A phenylalanine sits directly after a pair of glutamates in a helix of the target, a Reelin domain-containing protein from Sistotremastrum. The binder is an antibody Fv modelled against this site. All structures and binding effects here are computed estimates, which only experiments could confirm.

Target sequence: MFSKIFITFIAAVAVTAQGIESGTLTQYTTIPSSFTCGDASGDGPVIAVSPDMLEEFGCGHTVTVFFGTGASATSATATIGQLDTGITSLGNIKGPIILFTALGATGPGPISVTWEP

Starting antibody: VH: QVQLQQSGPRLVRPSQTLSLTCAISGDSITTLLAGWSWIRQSPSRGLEWLGRTIWLLTWRNDYAVSVKSRITVNPDTSRNQFTLQLNSVTPEDTALYYCARTKRRRGSRRKAPFDYWGQGTLVTVSS VL: QSALTQPASVSGSPGQSITISCTGTSSDVRNLDYVNWYQQHPDKAPKVLLYEATKRPSGVSSRFSGSKSGNTASLTISGLQAEDQADYHCSSGLDRRTYVFGGGTKLTVL

Predicted starting complex, target first:
């Protein structure tokens, strides 16, 4: 009975099963000259996450980001390497323009995404 | 090697504040994703996590509901130590108090274990 | 009651296998991948035995193994030895930012 996309738009409650996160992807206003995780930021496009998500998954953790629904849905990989204390909703992330391009989207967002840690 | 050395009084009067200090060597209190906790142990309640402080570009403090109104955990970066303050103690706060570290490893999943513990301080609350 | 329930005591003879359970008793304690196990000998601080339900730190004997099923994590000690006589504790996150311990289990050997 749960509509994953519908519930995600009500950002106060991120009710997802099995570790799937829902939220928004917004483009970095300025790409950090050094990421919070430094050399441990991983190989993919480096995303910023909330304090709770960085604590939960750690530096360099690879995620898969999904954009869109149905036959036109896309995905791309990214790695957790930046902390953004301004992100208060657990499923919200920031990323570089190359992540938007990989998803077939345009910046600066926000765009609705789900992601699997 | 990481070591946690506790200090503080062992006898506290009811209604006063219990204060303990945990000094850290072999690690920094500002290590990213390292959590610094206080845990107590008594025969009636077993091990009881009380609270922690953690450095995530700002200090975040989290406390157990059972003590949330009375507890403060304070980092002291200049001395590389952290303290417990537990206000308005009663004899039910009599316990063996430990400090302990959690440290998330790269690639590890969620909640890290308490991997280093202090030596323990038996605190008695009585008149 | 703790949100994690352990048996108060278990016993076994040298050479046998024993299992200690840790069961989540609230919907808030549902992520058993967070379960950590500690061994505590008398007058000593607890020591990590297993983390993330099944993983062993270096220096911990392979006689200690962990598993999870549903809302229960289990610690199994095979080839029980006299020095295994101790208290055993499980812990988990109660939520994303807080922790809880089980009530502890006293293991008696023979």
């Amino acid at each position: 009975m749960f509509s994953k996309i519908f519930i995600t738009f009500i950002a106060a409650v991120a009710v997802t099963a099995q570790g799937i996160e829902s939220g928004t992807l917004t483009q970095y206003t300025t790409i950090p000259s050094s990421f919070t995780c430094g050399d441990a930021s991983g190989d993919g496009p480096v995303i910023a996450v909330s304090p709770d998500m960085l604590e939960e998954f750690g530096c360099g953790h690879t995620v898969t980001v999904f954009f869109g629904t149905g036959a036109s849905a896309t995905s791309a990989t990214a790695t957790i390497g930046q902390l953004d204390t301004g992100i208060t909703s657990l499923g919200n992330i920031k990323g570089p323009i190359i992540l938007f391009t990989a998803l077939g989207a345009t910046g600066p967002g926000p765009i609705s995404v789900t992601w699997e840690p | 090697q990481v070591q946690l050395q506790q200090s503080g009084p062992r006898l506290v009067r009811p209604s006063q504040t219990l204060s303990l200090t945990c000094a850290i060597s072999g690690d920094s209190i500002t290590t990213l994703l390292a959590g610094w906790s206080w845990i107590r142990q008594s025969p009636s309640r077993g091990l009881e996590w009380l609270g922690r402080t953690i450095w995530l570009l700002t200090w975040r403090n989290d406390y157990a509901v059972s003590v949330k109104s009375r507890i403060t955990v304070n980092p002291d970066t200049s001395r590389n130590q952290f303290t417990l303050q537990l206000n308005s103690v009663t004899p039910e706060d009599t316990a063996l108090y430990y400090c302990a570290r959690t440290k998330r490893r790269r690639g590890s999943r969620r909640k890290a274990p308490f991997d280093y513990w202090g030596q323990g301080t038996l605190v008695t609350v009585s008149s | 009651q703790s949100a994690l329930t352990q048996p108060a005591s278990v016993s076994g003879s040298p050479g046998q296998s024993i299992t200690i359970s840790c069961t989540g008793t609230s919907s808030d304690v549902r992520n058993l991948d967070y379960v950590n196990w500690y061994q505590q000998h008398p007058d000593k601080a607890p020591k990590v035995l297993l983390y993330e339900a099944t993983k062993r730190p270096s220096g911990v004997s392979s006689r200690f193994s962990g598993s999870k099923s549903g809302n229960t994590a289990s610690l199994t000690i095979s080839g029980l030895q006299a020095e295994d006589q101790a208290d055993y504790h499980c812990s988990s996150g109660l939520d994303r930012r807080t922790y809880v311990f089980g009530g502890g289990t006293k293991l008696t050997v023979l």

Numbering is sequential along each chain. Antibody residues are marked heavy or light, and unmarked residues belong to the target. Each variant is made from the best design so far, called the working design, and compared with it.

Do heavy L33A, R104D and R110N push predicted affinity up or down? Heavy Leu33 rests on Leu54 and Glu55. Heavy Arg104 hydrogen-bonds to the backbone from Glu55 to Phe57, while heavy Arg110 lies against Phe57 and forms a salt bridge with Glu56.

Down. The variant cannot be placed reliably, so its contacts are unknown. Trimming a leucine and making the binder more negative beside an acidic helix could both contribute.

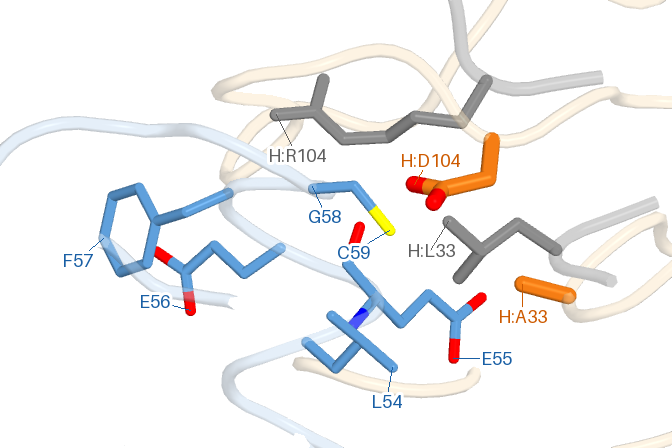
Heavy R104D and L33A are laid onto the earlier pose near Leu54 through Cys59, with old side chains gray, new ones orange and target residues blue. Here and below, any dashes link polar atoms that lie close in one sampled model; the description keeps to bonds found in a majority of the models.

Is a variant with heavy L33W, heavy L56F and light R96W expected to keep, gain or lose binding? Heavy Leu33 contacts Leu54 and Glu55, heavy Leu56 grazes Pro51, Glu55, Leu83 and Thr85, and light Arg96 pairs with Glu56.

It is likely to lose a great deal. No dependable pose emerges. The bulky rings may crowd the interface, and tryptophan cannot replace the salt bridge.

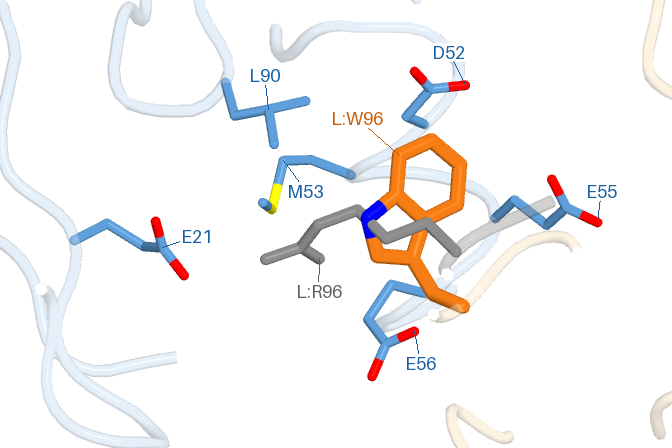
Light R96W is shown with Glu21, Asp52, Met53 and Glu56.

Does a variant with heavy R104K, heavy S108G and light L32Y at least match the working design's predicted binding? Heavy Arg104 holds the backbone from Glu55 to Phe57, heavy Ser108 brushes Phe57, and light Leu32 has no lasting contact.

Yes, it surpasses it, and all three changes carry forward. Heavy Lys104 hydrogen-bonds to the Glu56 backbone and lies along Glu56, Phe57 and Gly58. Heavy Gly108 only skims the surface, and light Tyr32 stays clear. Elsewhere, heavy Leu32 reaches Cys37, heavy Leu57 Thr36 and heavy Arg106 Gly60, although heavy Arg110 loses its packing against Glu56. The loops may settle better, but no single change can take the credit.

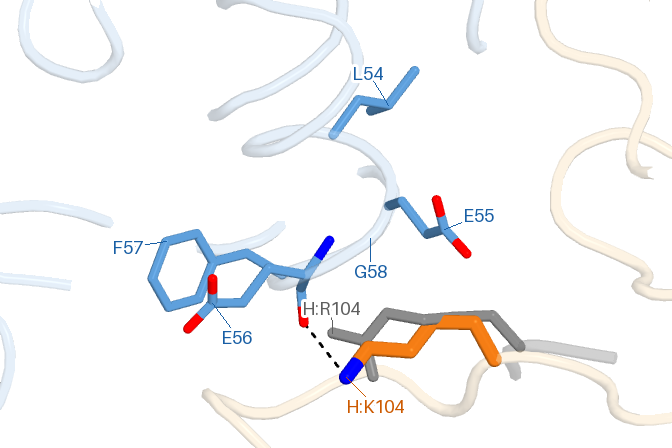
Heavy R104K is shown beside Leu54 through Gly58.

Which way does heavy G108R move predicted affinity? The glycine makes only glancing contact with Glu56, Phe57 and His61.

Neither direction, it seems, so the glycine stays. The arginine lies against Gly19, Phe57 and Pro117, and heavy Arg109 gains a backbone hydrogen bond with Glu56. The cost of ordering a long side chain may offset these additions.

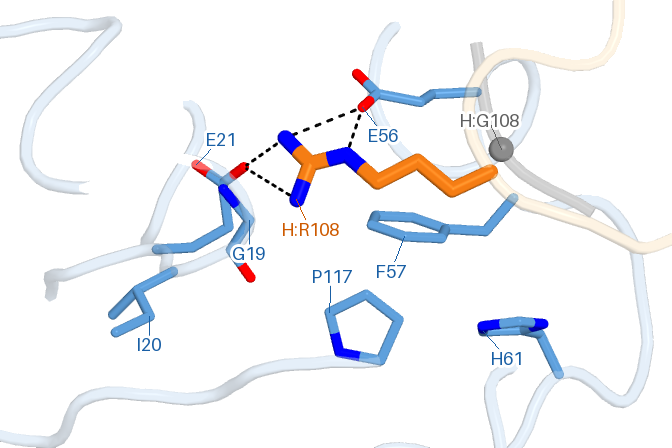
Heavy G108R is shown with Gly19, Glu56, Phe57, His61 and Pro117.

Should heavy L32P be expected to keep, gain or lose binding? This leucine, in the first heavy-chain loop, sits against Thr36 and Cys37.

A large loss is predicted, and the bound arrangement becomes uncertain. Proline has less reach than leucine and restricts the backbone, so it may both give up the contact and distort the loop.

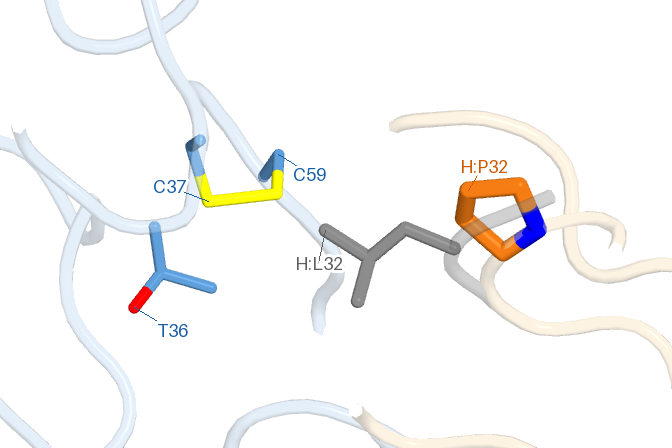
Heavy L32P is shown near Thr36, Cys37 and Cys59.

Is heavy R60Y predicted to bind at least as well as the working design? The arginine, in the second heavy-chain loop, leans on Pro51 and forms salt bridges with Asp52 and Glu55.

No, it falls short. Tyrosine keeps the Pro51 contact but loses the salt bridges, and the antibody shifts, trading contacts elsewhere. Positive charge probably matters here, facing the acidic side of the helix.

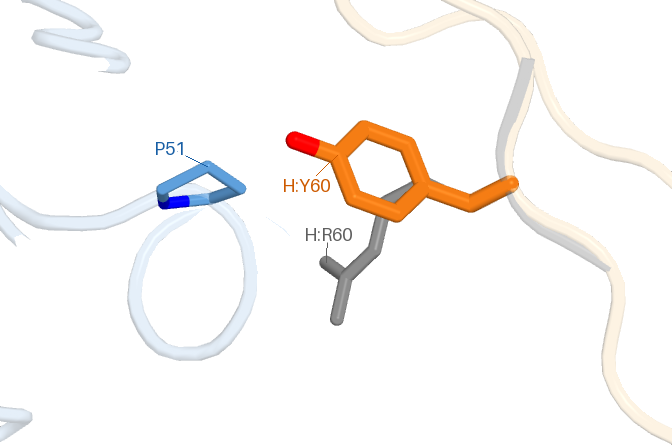
Heavy R60Y is shown at Pro51, with the old binder laid onto the new pose.

Does heavy R109G raise or lower predicted affinity? This arginine, in the third heavy-chain loop, touches Gly19 and Phe57 and pairs with Glu21 and Glu56.

Apparently neither, and the working design stands. Glycine merely brushes Glu56, and light Arg96 stops resting on Asp52. The lost salt bridges may have been worth little, as often happens when water competes for the charges.

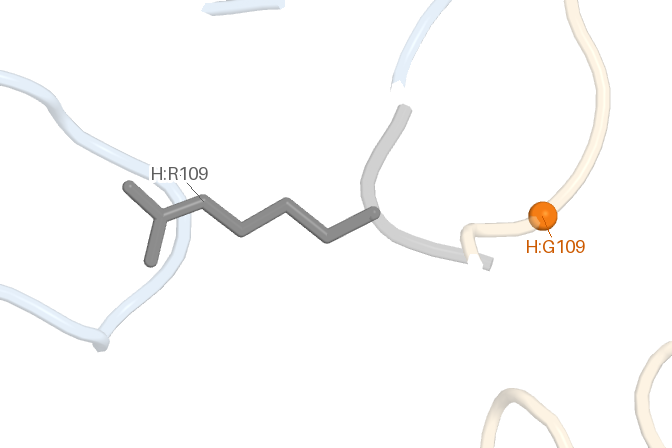
Heavy R109G is shown with the old binder laid onto the new pose and no target residue close enough to draw.

Are heavy G107N, heavy R109N and light R96F together likely to keep, gain or lose binding? Heavy Gly107 skims Phe57 and His61, and heavy Arg109 pairs with Glu21 and Glu56. Light Arg96 lies against Asp52 and Met53 and also pairs with Glu56.

They are likely to lose it in part. Heavy Asn107 hydrogen-bonds to His61, heavy Asn109 disengages, and light Phe96 meets Asp52 and Glu56 with no charge to offer. Heavy Arg110 picks up a salt bridge to Glu56. Since heavy Arg109 was dispensable alone, suspicion falls on the other changes, especially the nonpolar ring beside acidic residues.

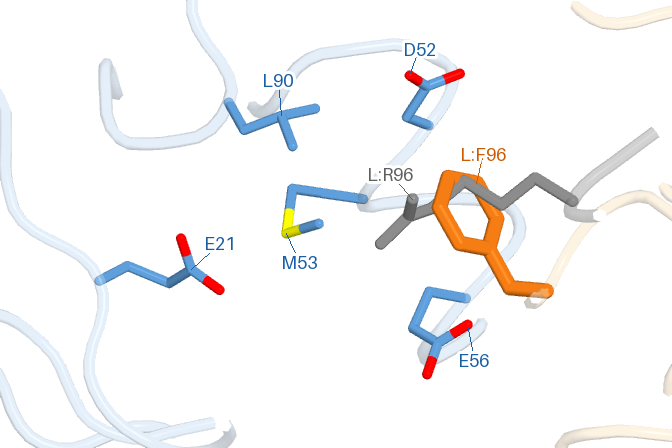
Light R96F is shown with Glu21, Asp52, Met53, Glu56 and Leu90.

Can heavy K104Q with heavy G108R equal the working design in predicted binding? The lysine bonds to the Glu56 backbone and rests on Phe57 and Gly58, while the glycine hardly meets the target.

Yes, it matches it, though neither change is kept. Heavy Gln104 hydrogen-bonds to the backbone of Glu55 and Glu56, and heavy Arg108 only grazes Glu56 and Phe57. Because heavy G108R was neutral alone, heavy position 104 may need a hydrogen-bond donor more than a charge.

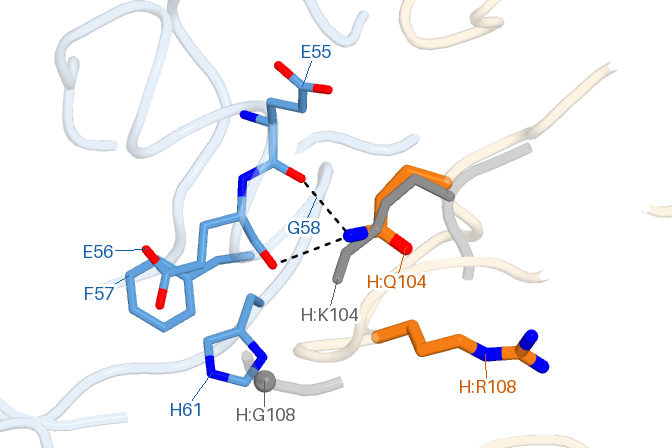
Heavy K104Q and G108R are shown with Glu55 through Gly58 and His61.

Do heavy R109M and light R30G send predicted affinity up or down? Heavy Arg109 contacts Gly19, Glu21, Glu56 and Phe57, whereas light Arg30 has no consistent partner on the target.

Up, and both join the working design. Heavy Met109 lies against Glu55 and makes a backbone-to-backbone hydrogen bond with it, while light Gly30 remains uninvolved. Heavy Leu56 now meets Glu55, and heavy Arg105 engages Asp39 and the Cys37 backbone. Heavy Lys104 loses its bond to Glu56, and some leucine packing at Thr36 and Cys37 goes. Shedding charge may let the arginine-rich heavy loop rearrange, but the effects of the two changes cannot be separated.

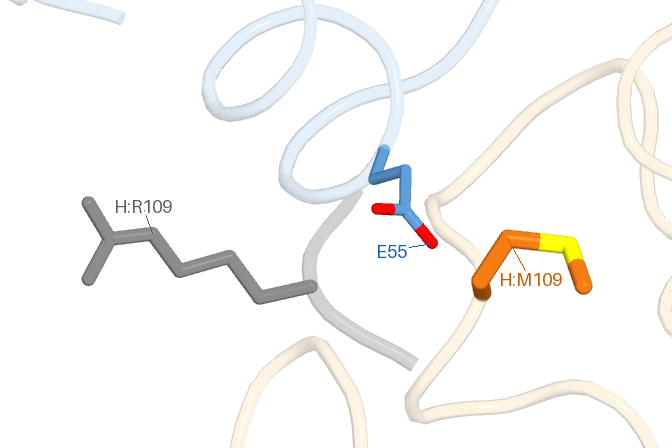
Heavy R109M is shown at Glu55, with the old binder laid onto the new pose.

Would you expect light N31Y to keep, gain or lose binding? The asparagine, in the first light-chain loop, makes no persistent contact.

Weaker binding is predicted. Tyrosine adds a hydrogen bond to the Ala17 backbone, but Glu55 loses its packing with heavy Leu33 and its salt bridge with heavy Arg60. Light Arg96 also releases the Asp52 backbone. A gain at the rim seems to come at the expense of the central helix.

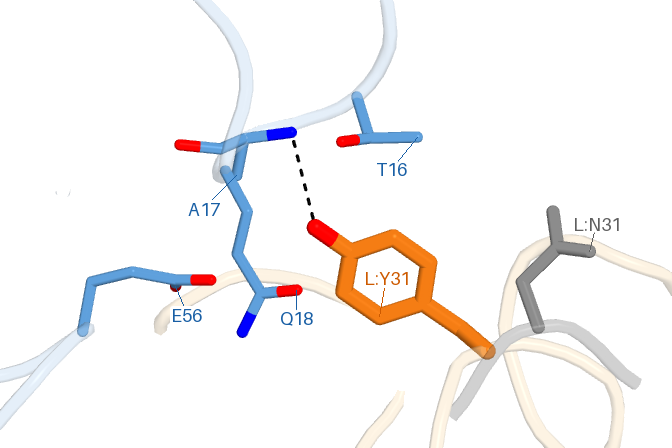
Light N31Y is shown with Thr16, Ala17, Gln18 and Glu56.

Does a variant with heavy G107L, heavy G108I and light R96L clear the bar set by the working design? Heavy Gly107 shares a backbone hydrogen bond with Phe57, and heavy Gly108 skims Glu55 through Gly58. Light Arg96 bonds to the Asp52 backbone and pairs with Glu56.

No, its predicted binding falls far short, and it finds no trustworthy pose. Bulky side chains may deny the heavy loop shapes that glycine allows, while the light-chain change removes a charge partner for Glu56.

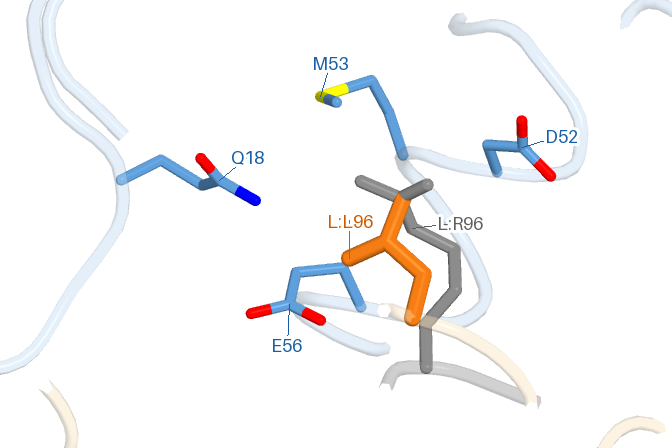
Light R96L is shown with Gln18, Asp52, Met53 and Glu56.

In which direction do heavy R52N and R106K take predicted affinity? Heavy Arg52 forms a salt bridge with Glu55, and heavy Arg106 rests on Ala40.

Sharply down. Heavy Asn52 has no stable contact, and heavy Lys106 just brushes Cys59. Heavy Leu56 leaves Glu55 and light Arg96 loses its bond to Asp52, though heavy Arg110 and light Tyr34 gain interactions with Glu56. The missing salt bridge to Glu55 is a plausible cause, but this variant does not isolate it.

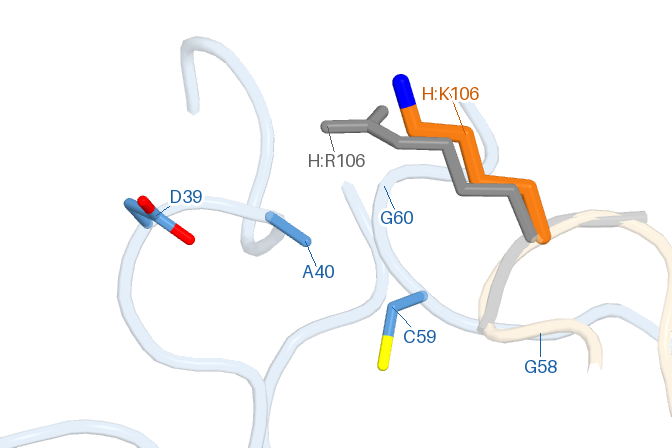
Heavy R106K is shown with Asp39, Ala40 and Gly58 through Gly60.

Is heavy K111R expected to keep, gain or lose binding? The lysine sits in the third heavy-chain loop without regularly touching the target.

It is likely to keep it, and the change is not adopted. Arginine is just as uninvolved, so exchanging one positive side chain for another probably alters little.

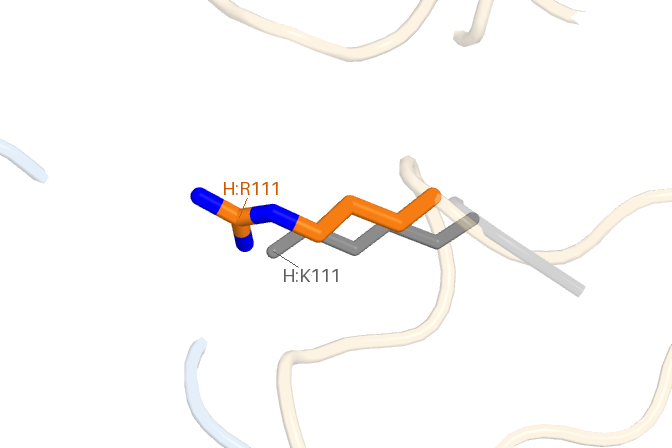
Heavy K111R is shown with no target residue near enough to draw.

Does heavy R52K hold its own against the working design in predicted binding? The arginine, in the second heavy-chain loop, pairs with Glu55.

Yes, it does better and becomes the working design. Lysine retains the salt bridge as the pose shifts. Heavy Leu32 gains Cys37, heavy Leu33 gains Gly58, and heavy Ile54 replaces heavy Leu56 against Glu55, while heavy Arg105 lets go of Cys37 and Asp39. The shorter positive side chain may allow nearby nonpolar residues to seat more snugly.

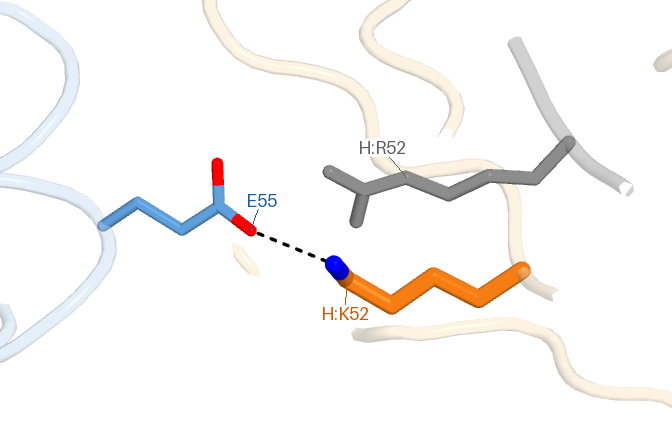
Heavy R52K is shown beside Glu55.

Do heavy R110F and light N31Y push predicted affinity up or down? Heavy Arg110 lies against Phe57 and pairs with Glu56, and light Asn31 now touches Ala17.

Down. Heavy Phe110 nestles against Phe57 and Pro117, light Tyr31 grazes Thr16 and Glu21, and light Tyr32 gains Gly19, Glu21 and Phe57. However, Glu56 loses its salt bridges with heavy Arg110 and light Arg96, which may outweigh the new packing. Light N31Y was unfavorable alone earlier, so the phenylalanine's own effect is uncertain.

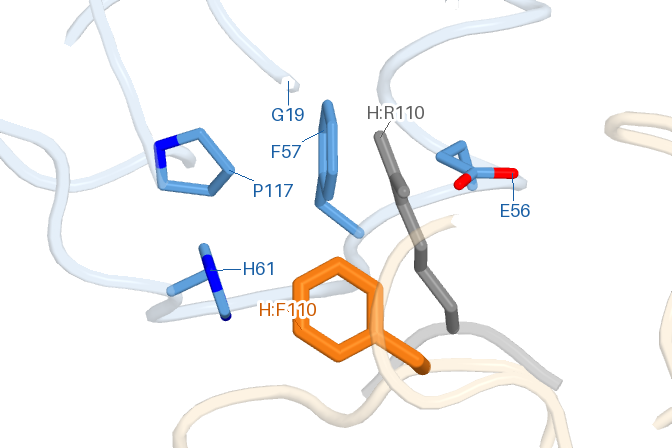
Heavy R110F is shown with Gly19, Glu56, Phe57, His61 and Pro117.

The best design overall carries heavy R52K, R104K, S108G and R109M with light R30G and L32Y. It is predicted to bind far better than the starting antibody, and its interface is modelled with confidence.

Final antibody: VH: QVQLQQSGPRLVRPSQTLSLTCAISGDSITTLLAGWSWIRQSPSRGLEWLGKTIWLLTWRNDYAVSVKSRITVNPDTSRNQFTLQLNSVTPEDTALYYCARTKKRRGGMRKAPFDYWGQGTLVTVSS VL: QSALTQPASVSGSPGQSITISCTGTSSDVGNYDYVNWYQQHPDKAPKVLLYEATKRPSGVSSRFSGSKSGNTASLTISGLQAEDQADYHCSSGLDRRTYVFGGGTKLTVL

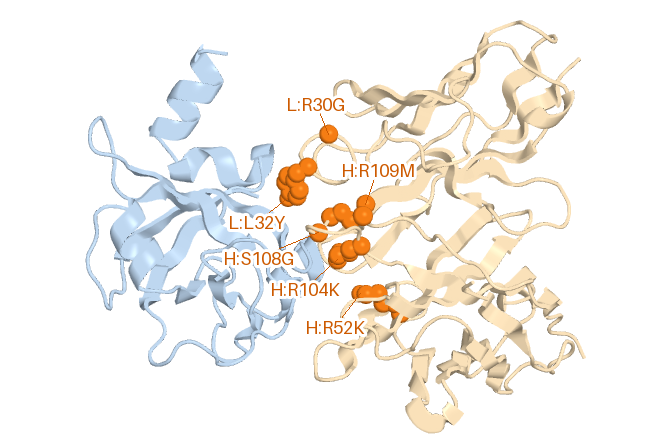
The whole final complex is shown with the target pale blue, the binder pale orange and side chains that differ from the start as orange spheres.

The predictions favor well-placed positive charges around the target's acidic helix. Heavy Lys52 meets Glu55, heavy Arg60 spans Asp52 and Glu55, light Arg97 meets Asp52, and heavy Arg110 and light Arg96 share Glu56. Lysine is preferred over arginine at heavy 52. At heavy 104, a donor to the target's backbone, either lysine or glutamine, appears sufficient. Extra charge brings no predicted benefit at heavy 108, and the best design does without it at heavy 109 and light 30.

Beside these charges, the favored design uses aliphatic packing: heavy Leu32 on Thr36 and Cys37, heavy Leu33 and Ile54 along the helix, and heavy Leu56 and Leu57 on Leu83. Heavy Gly107, Gly108 and Met109 bond backbone to backbone with His61, Cys59 and Phe57 respectively, which argues for keeping the glycines.

The predictions advise against proline at heavy 32 and tyrosine at heavy 60 or light 31. Less certainly, because the changes came in groups, they discourage resizing heavy Leu33, placing an acid at heavy 104, or removing the charge at heavy 52, heavy 110 or light 96. They favor preserving those salt bridges to the helix over adding contacts at the rim.